Scientist: The target is the acyl-coenzyme A thioesterase THEM4 from Bacteroidota, possibly just one domain of it.

Target sequence: MKKKIINPFNNLDNPCFGCSVRNDAGLKMEFWDNGEGLVTEWAPRPEFQGYVGVLHGGIQATLLDEIASWTVYVKAGTAGVTSSMEVRYLRPVYLSRGPLHIVSRLDKREEKLAVIHTGLYDARQQLCTEARVQYFLFPEHIAREKYFYPGKKAFYGKDLT

Starting minibinder, 66 residues: DDDDAFFRAFLFFFNLAHSLAVISGEPVTVRVTFVYDDDDDDDDGGEYIFIFRFADGRTFTAIFRV

Computed backbone of the complex, before any changes:
Amino acid sequence: MKKKIINPFNNLDNPCFGCSVRNDAGLKMEFWDNGEGLVTEWAPRPEFQGYVGVLHGGIQATLLDEIASWTVYVKAGTAGVTSSMEVRYLRPVYLSRGPLHIVSRLDKREEKLAVIHTGLYDARQQLCTEARVQYFLFPEHIAREKYFYPGKKAFYGKDLT
Amino acid sequence: DDDDAFFRAFLFFFNLAHSLAVISGEPVTVRVTFVYDDDDDDDDGGEYIFIFRFADGRTFTAIFRV
């Protein structure tokens, strides 16, 4: 059974492009924890196309980076910054083949490093794009002090105060 | 605005790789490295450096000051 991930930043004045409900131009991603990693479903919108009918490749990379950063929050237990991304574009993502299924898993966790594997599937269950995203991890106390990280627990079924 | 320029470059270079895959009909891999440098000798600000490396060996570098 998958658990919905709470966005603990919704009470901040934070217009995050990827996940803020307050950014009308943004992606408004939501995430669920299925035990192995995170999953989300996302419907492509016409304003994000590149070629007519095809989801912009930069938006695809943004979706994959966003789910990876959330995987750091809840599986690595801290915040980090992306240090590298390796993206494979395998098949076009057609707007007519939404909603997309986007998945992640934590591949590797070291003291200062996380590697997240991500994949993006269309409604026909075709793997269209995948990424390996590497994060430099902050020590948790730095993440809390400087980057508003509320602790892992805040992402699972609790109100923030 | 440098934050807007940073995001536009991110979108542009990844979409360039995507466009190559669409046109060729073959998979394309691109790697980007983000370099954060606070030791710039110009001022207190830092730089973001994107290094996009395509599978065929081509690279593109973009530099942004924050």

What is the site like?

Colleague: The target offers a strand from Val81 to Tyr89, a helical stretch from Gly57 to Thr62, and loops carrying Phe17, Tyr51, His56 and Leu90 to Pro92. The binder pairs its first strand with that strand and lays its first helix alongside. Every structure here is computed, and every verdict on binding is a prediction from a modelled interface, not a measurement.

Scientist: Taking the starting design as the current lead, do Val28Ala and Thr33Ser in the binder improve predicted binding, or are they a liability?

Colleague: They're a predicted liability. Val28 shares backbone hydrogen bonding with target Tyr89, while Thr33 only grazes target Ser83 and Ser84. The variant has no reliable placement. Both replacements remove branching that favors a strand, which may loosen the pairing.

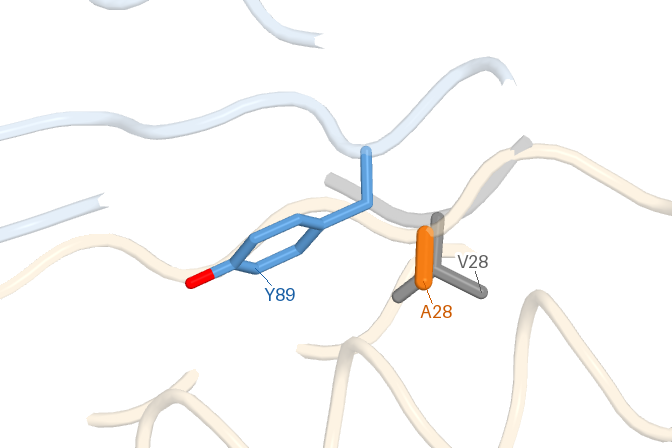
Val28Ala beside target Tyr89, with the old side chain gray, the new one orange and target residues blue. Here and below, any dashes link polar atoms that lie close in one sampled model; some don't hold up in repeat predictions, and the text doesn't count them.

Scientist: Statement: Leu11Ile, Ala17Asp, Val22Ile and Arg31Asn would impair recognition of the target. True?

Colleague: True, predicted recognition is badly impaired. In the current lead, helix residues Leu11, Ala17 and Val22 rest on target Gly58, Tyr89 and Tyr51 respectively, and Arg31 skims the target strand. No dependable pose remains. Aspartate against an aromatic ring could be costly, but the replacements can't be separated.

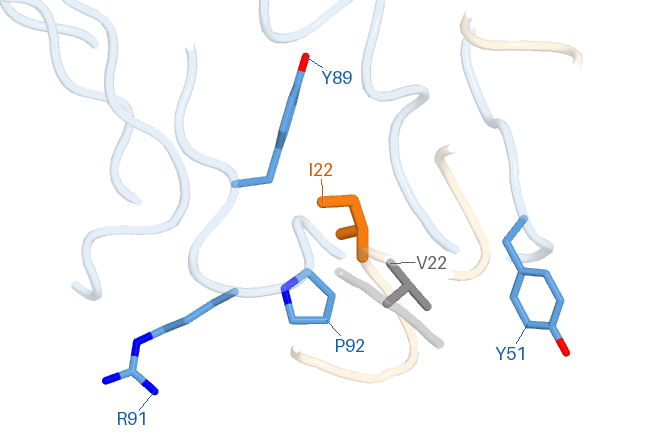
Val22Ile with target Tyr51, Tyr89, Arg91 and Pro92.

Scientist: Is the Phe7Ala, Phe14Trp variant expected to bind the target worse?

Colleague: Yes, worse. Binder Phe7 leans on target Phe17, and Phe14 lies against target Ala61, Met85, Val87 and Tyr89. The new pose is uncertain. Alanine probably gives up the aromatic contact, while tryptophan may crowd its surroundings.

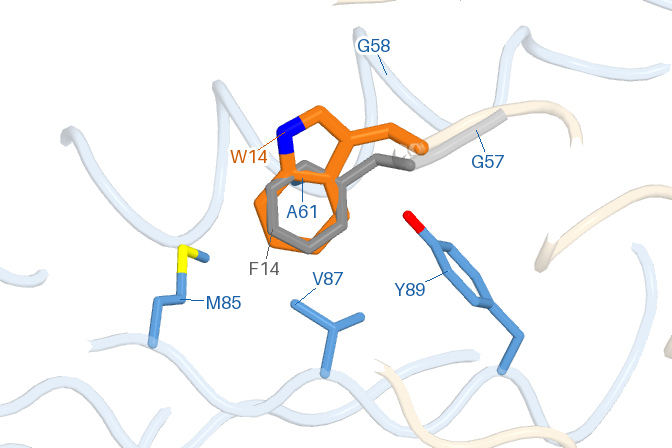
Phe14Trp among target Gly57, Gly58, Ala61, Met85, Val87 and Tyr89.

Scientist: Do Phe14Tyr, Pro27Leu, Thr29Tyr and Val30Lys help predicted binding or hurt it?

Colleague: They hurt it greatly, and no trustworthy pose emerges. Binder Pro27 ordinarily touches target Leu90, Thr29 meets target Glu86 and Arg88, and Val30 pairs with target Val87. A hydroxyl at 14 and a charge at 30 may both suit the greasy surface around Val87 poorly.

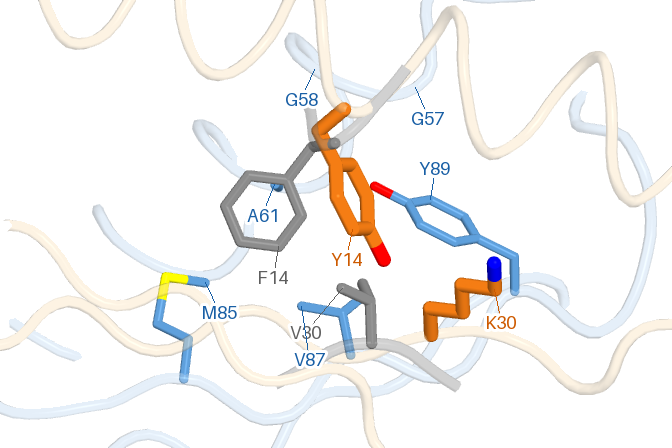
Phe14Tyr and Val30Lys, laid onto the earlier design's pose, near target Ala61, Met85, Val87 and Tyr89.

Scientist: Suppose I say Phe14Asn with Val30Arg would impair recognition. True?

Colleague: True, the predicted loss is large. Both binder positions contact target Val87 in the current lead, and the variant cannot be placed with confidence. Burying an amide and a charge there would plausibly cost water contacts that nothing replaces.

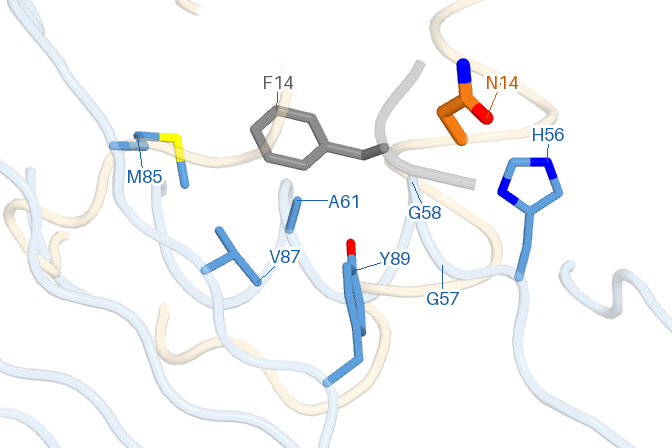
Phe14Asn, laid onto the earlier design's pose, near target Gly57, Ala61, Met85, Val87 and Tyr89.

Scientist: Is a variant with Leu11Glu, Phe14Val, Glu26Lys and Thr29Asp likely to bind worse?

Colleague: Yes, far worse in the prediction, with no settled pose. Glutamate replaces the leucine covering target Gly58, valine replaces the ring at 14, and aspartate goes where it might repel target Glu86. Binder Glu26, in a loop, only brushes target Tyr89, so it seems a lesser suspect.

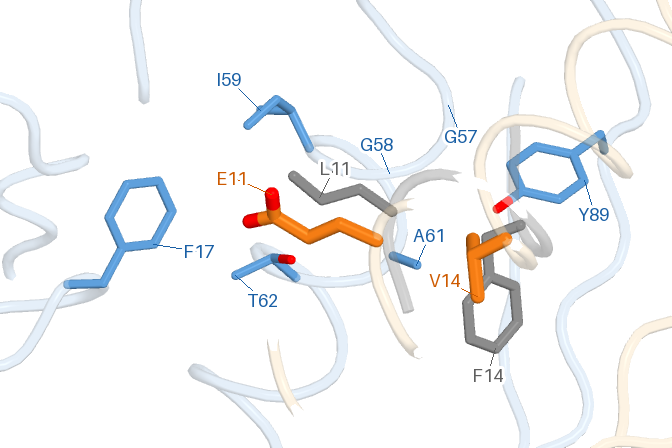
Phe14Val and Leu11Glu near target Phe17, Gly58, Ala61, Thr62 and Tyr89.

Scientist: Are His18Val and Thr29Trp a predicted gain or a liability?

Colleague: A severe liability. Binder His18 sits against target Gly57 and Tyr89 and hydrogen-bonds to target Gln60, which valine's side chain cannot do. Tryptophan also adds bulk by target Glu86 and Arg88. Without a reliable pose, either could be responsible.

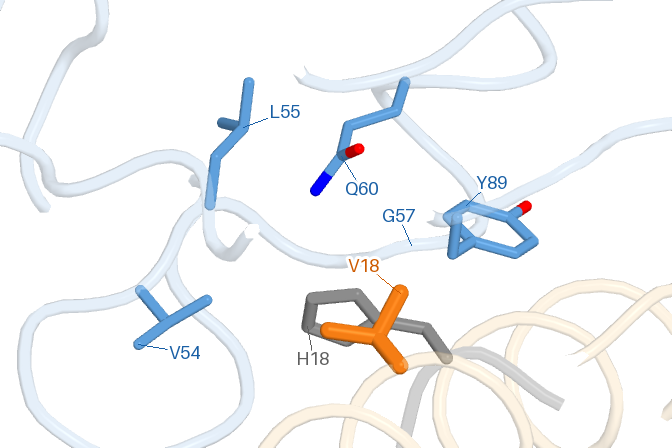
His18Val with target Val54, Leu55, Gly57, Gln60 and Tyr89.

Scientist: Statement: Phe13Asn and Ala21Met would impair recognition. True?

Colleague: Not true; predicted recognition improves, and this becomes the current lead. Binder Ala21 scarcely reaches target Tyr89, whereas the long, flexible methionine spreads over target Tyr89, Leu90, Arg91 and Pro92. Binder Asn15 also gains a hydrogen bond to target His56. Position 13 makes no lasting contact either way, so methionine is the likelier cause, though it isn't tested alone.

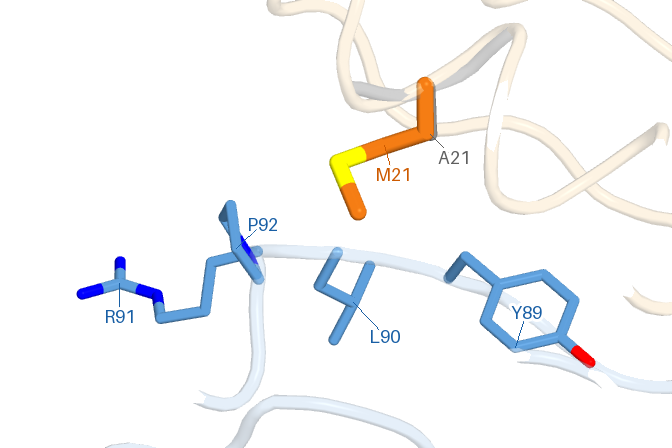
Ala21Met with target Tyr89, Leu90, Arg91 and Pro92.

Scientist: Is the Pro27Glu, Val28Thr variant predicted to bind worse?

Colleague: Yes, worse. Glu27 adds a salt bridge to target Arg88 and still touches target Leu90, and Thr28 keeps the backbone pairing with target Tyr89. But binder Phe10 loses target Met85, and Asn15 loses its hydrogen bond to target His56. Perhaps an exposed salt bridge cannot repay those losses or the missing stiffness of proline.

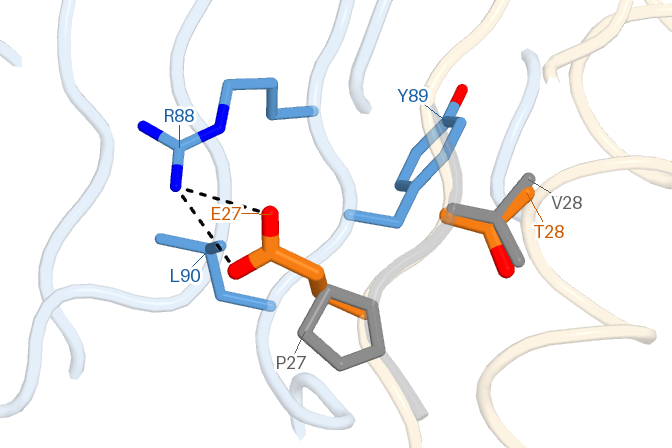
Val28Thr and Pro27Glu with target Arg88, Tyr89 and Leu90.

Scientist: Do Val22Ile and Phe34Val improve modelled binding, or set it back?

Colleague: They set it back. Ile22 reaches target Pro92 as well as Tyr51. Val34 keeps the backbone pairing with target Ser83, but loses the ring's coverage of target Thr82, Ser83 and Ser84, and binder Phe14 stops packing against target Tyr89. The lost surface probably outweighs the gain.

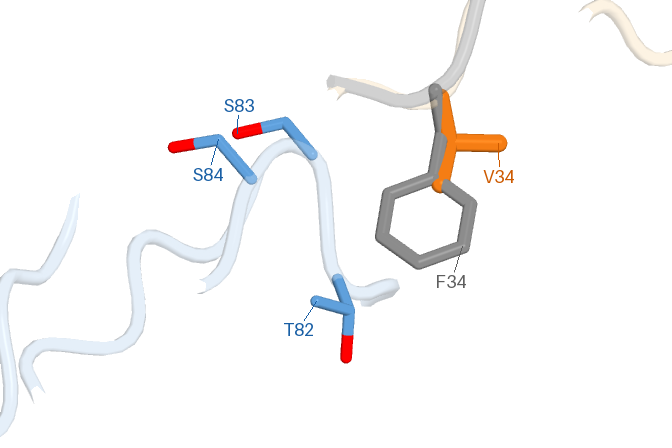
Phe34Val over target Thr82, Ser83 and Ser84.

Scientist: True or not: Val30Leu and Val32Ile would impair recognition?

Colleague: Not true; recognition is predicted to improve, so both carry forward in the current lead. These strand positions keep their backbone bonds to target Val87 and Met85, and Ile32 still rests on Met85. Binder Arg53 gains a salt bridge to target Glu86. Slightly larger hydrophobic side chains may fill space better, although their own contacts show no change.

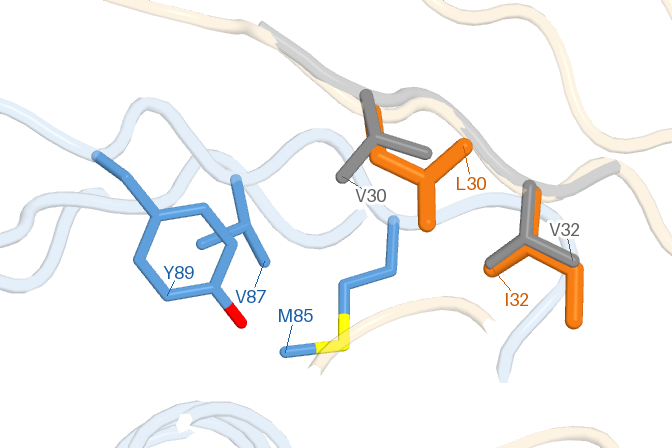
Val32Ile and Val30Leu with target Met85, Val87 and Tyr89.

Scientist: Is the variant with Phe14Gly, Asn15Asp, His18Asn and Ser19Arg expected to bind worse?

Colleague: No, better, and it becomes the current lead. Arg19 stays against target Tyr51 and adds a hydrogen bond to the backbone of target Gly50. Asp15 and Asn18 preserve the hydrogen bonds to target Gly57 and Gln60. Gly14 sheds the ring's packing but retains a backbone hydrogen bond to target Tyr89. Along the strand, binder Thr29 gains contact with target Arg88, while Arg31 and Arg53 lose theirs with target Glu86. Glycine may let the helix settle closer, but no single replacement can take the credit.

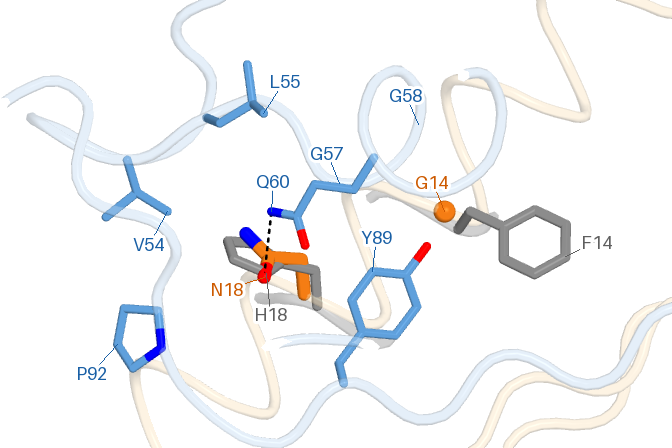
His18Asn and Phe14Gly near target Gly57, Gly58, Gln60 and Tyr89.

Scientist: Do Asn18Val and Thr29Glu improve predicted binding, or are they a liability?

Colleague: A major liability. Val18 still touches target Gly57 and Tyr89 but forfeits the hydrogen bond to target Gln60. Glu29 brings a negative charge close to target Glu86. Binder Gly14 and Asp15 also lose their hydrogen bonds to target Tyr89 and Gly57. New packing by binder Leu30 and Arg31 apparently cannot compensate.

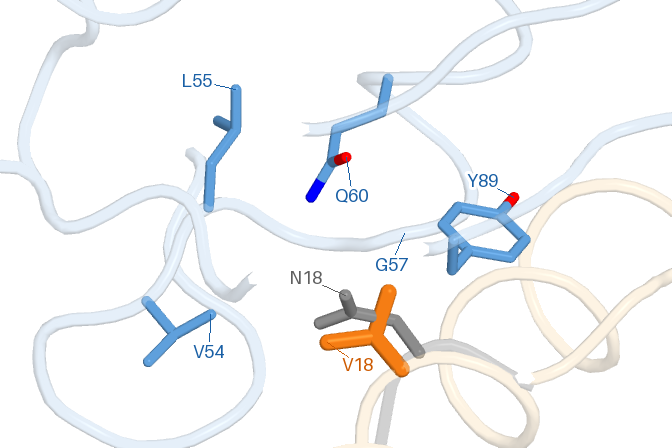
Asn18Val with target Val54, Leu55, Gly57, Gln60 and Tyr89.

Scientist: Statement: Phe7Trp and Val28Ile would impair recognition. True?

Colleague: Not true; predicted recognition stays about level, and the current lead stands. Trp7 meets target Phe17 as phenylalanine does, and Ile28 keeps the pairing with target Tyr89. Binder Arg53 regains its salt bridge to target Glu86 without evident benefit. Both replacements preserve the kind of side chain, which may explain the tolerance.

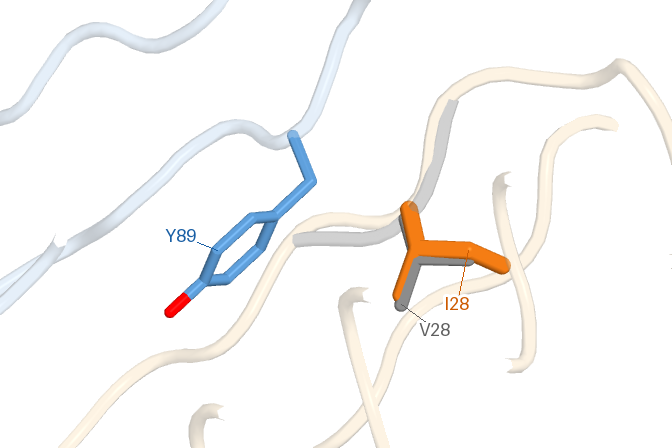
Val28Ile beside target Tyr89.

Scientist: Is the Gly14Trp, Met21Tyr variant predicted to bind worse?

Colleague: Yes, much worse, with no credible pose. In the current lead, Gly14 holds target Tyr89 through its backbone and Met21 covers target Tyr89 to Pro92. Tryptophan may not fit at 14, and a rigid ring may not follow the target loop as methionine does.

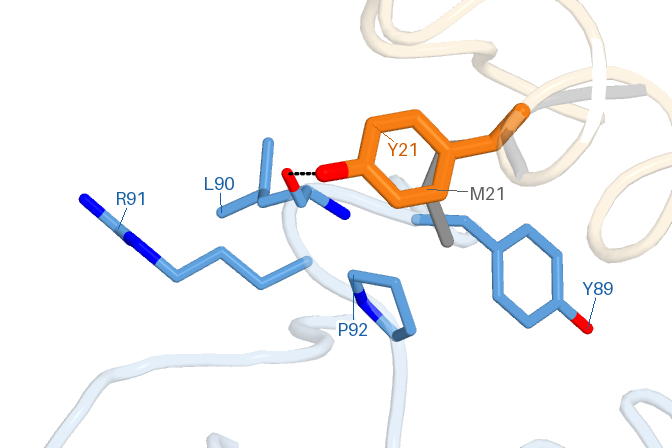
Met21Tyr with target Tyr89, Leu90, Arg91 and Pro92.

Scientist: Are Gly14Phe and Met21Val expected to help binding or harm it?

Colleague: They're expected to harm it greatly, and the placement becomes uncertain. Valine is short and branched, so it probably cannot match methionine's reach along the target loop. Phenylalanine at 14 is present in earlier leads, which casts suspicion on valine, though the altered helix may no longer accommodate the ring.

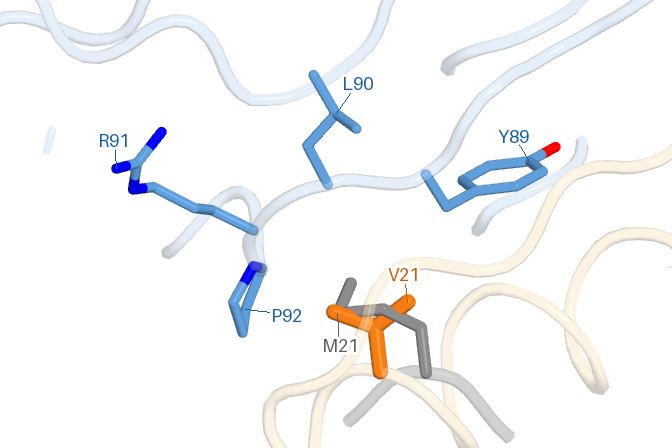
Met21Val with target Tyr89, Leu90, Arg91 and Pro92.

Scientist: Suppose I say Phe10His, Asp15Phe, Met21Phe and Phe34Ile would impair recognition. True?

Colleague: True, predicted recognition falls sharply and no firm pose survives. Histidine makes the contact with target Ala61, Thr62 and Met85 more polar, and phenylalanine at 15 has no side-chain hydrogen bond to offer target Gly57. Met21's loop contacts and Phe34's strand coverage are disturbed too, so the blame can't be divided.

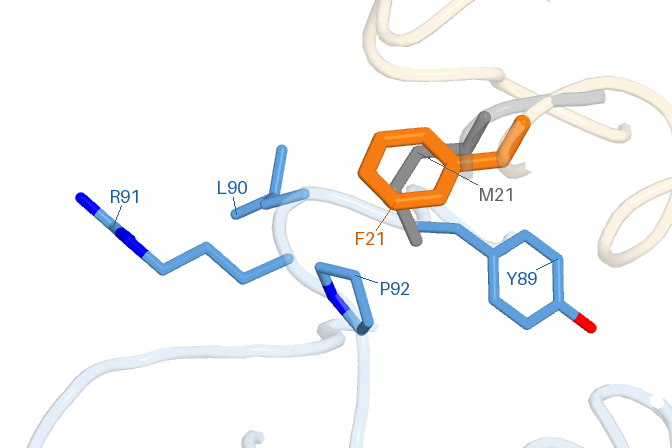
Met21Phe with target Tyr89, Leu90, Arg91 and Pro92.

Scientist: Is the Phe7Ile, Thr29Trp variant going to bind worse in the prediction?

Colleague: Yes, worse. Ile7 no longer holds steady contact with target Phe17, and Trp29 touches target Arg88 but loses Glu86. Isoleucine may lack a ring's reach, and tryptophan may be too big to sit between the two charged residues.

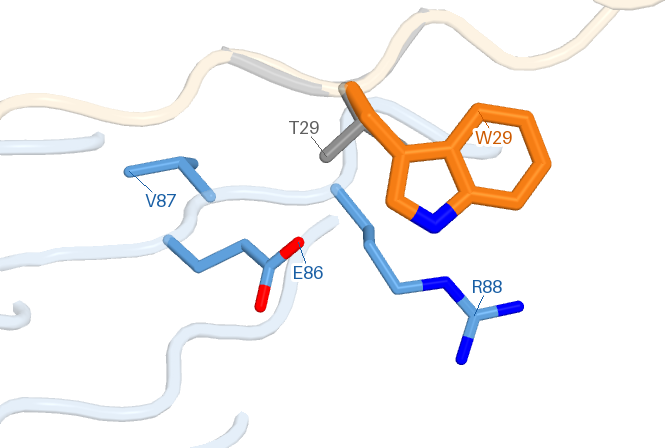
Thr29Trp with target Glu86, Val87 and Arg88.

Scientist: Which design is best overall?

Colleague: The one combining Phe13Asn, Phe14Gly, Asn15Asp, His18Asn, Ser19Arg, Ala21Met, Val30Leu and Val32Ile. It is predicted to bind far better than the start, with a confidently modelled interface.

Its sequence: DDDDAFFRAFLFNGDLANRLMVISGEPVTLRITFVYDDDDDDDDGGEYIFIFRFADGRTFTAIFRV

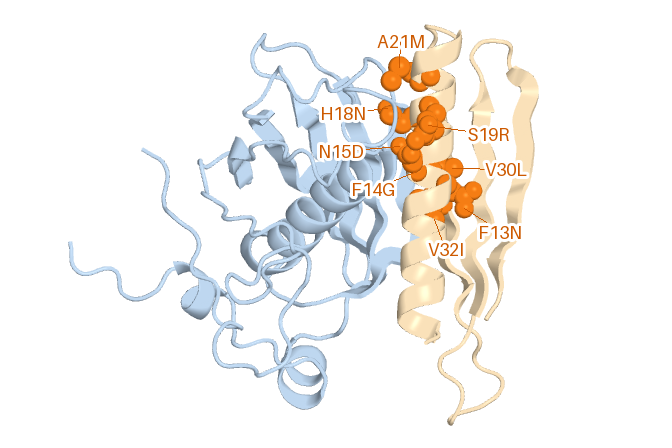
The final complex, with the target pale blue, the binder pale orange and side chains that differ from the start as orange spheres.

Scientist: So what does this target want from a binder?

Colleague: The predictions favor a strand whose positions 28, 30, 32 and 34 pair with target Tyr89, Val87, Met85 and Ser83. They favor valine or isoleucine at 28, leucine and isoleucine at 30 and 32, and a ring at 34, with binder Tyr36 covering target Val81. Small, neutral Thr29 suits target Glu86 and Arg88, and binder Arg31 pairs with Glu86 in the final model.

On the helix, they favor an aromatic at 7 for target Phe17, hydrophobic residues at 10 and 11, and flexible methionine at 21 for target Tyr89 to Pro92. Polar side chains at 15, 18 and 19 supply hydrogen bonds to target Gly57, Gln60 and Gly50, with glycine at 14 favored in that combination.

They disfavor charge at 30, acids or bulky rings at 29, tryptophan at 14, valine at 18, and rings or valine at 21. Because every step combines replacements, these are inferred preferences for individual positions, and real binding remains unknown.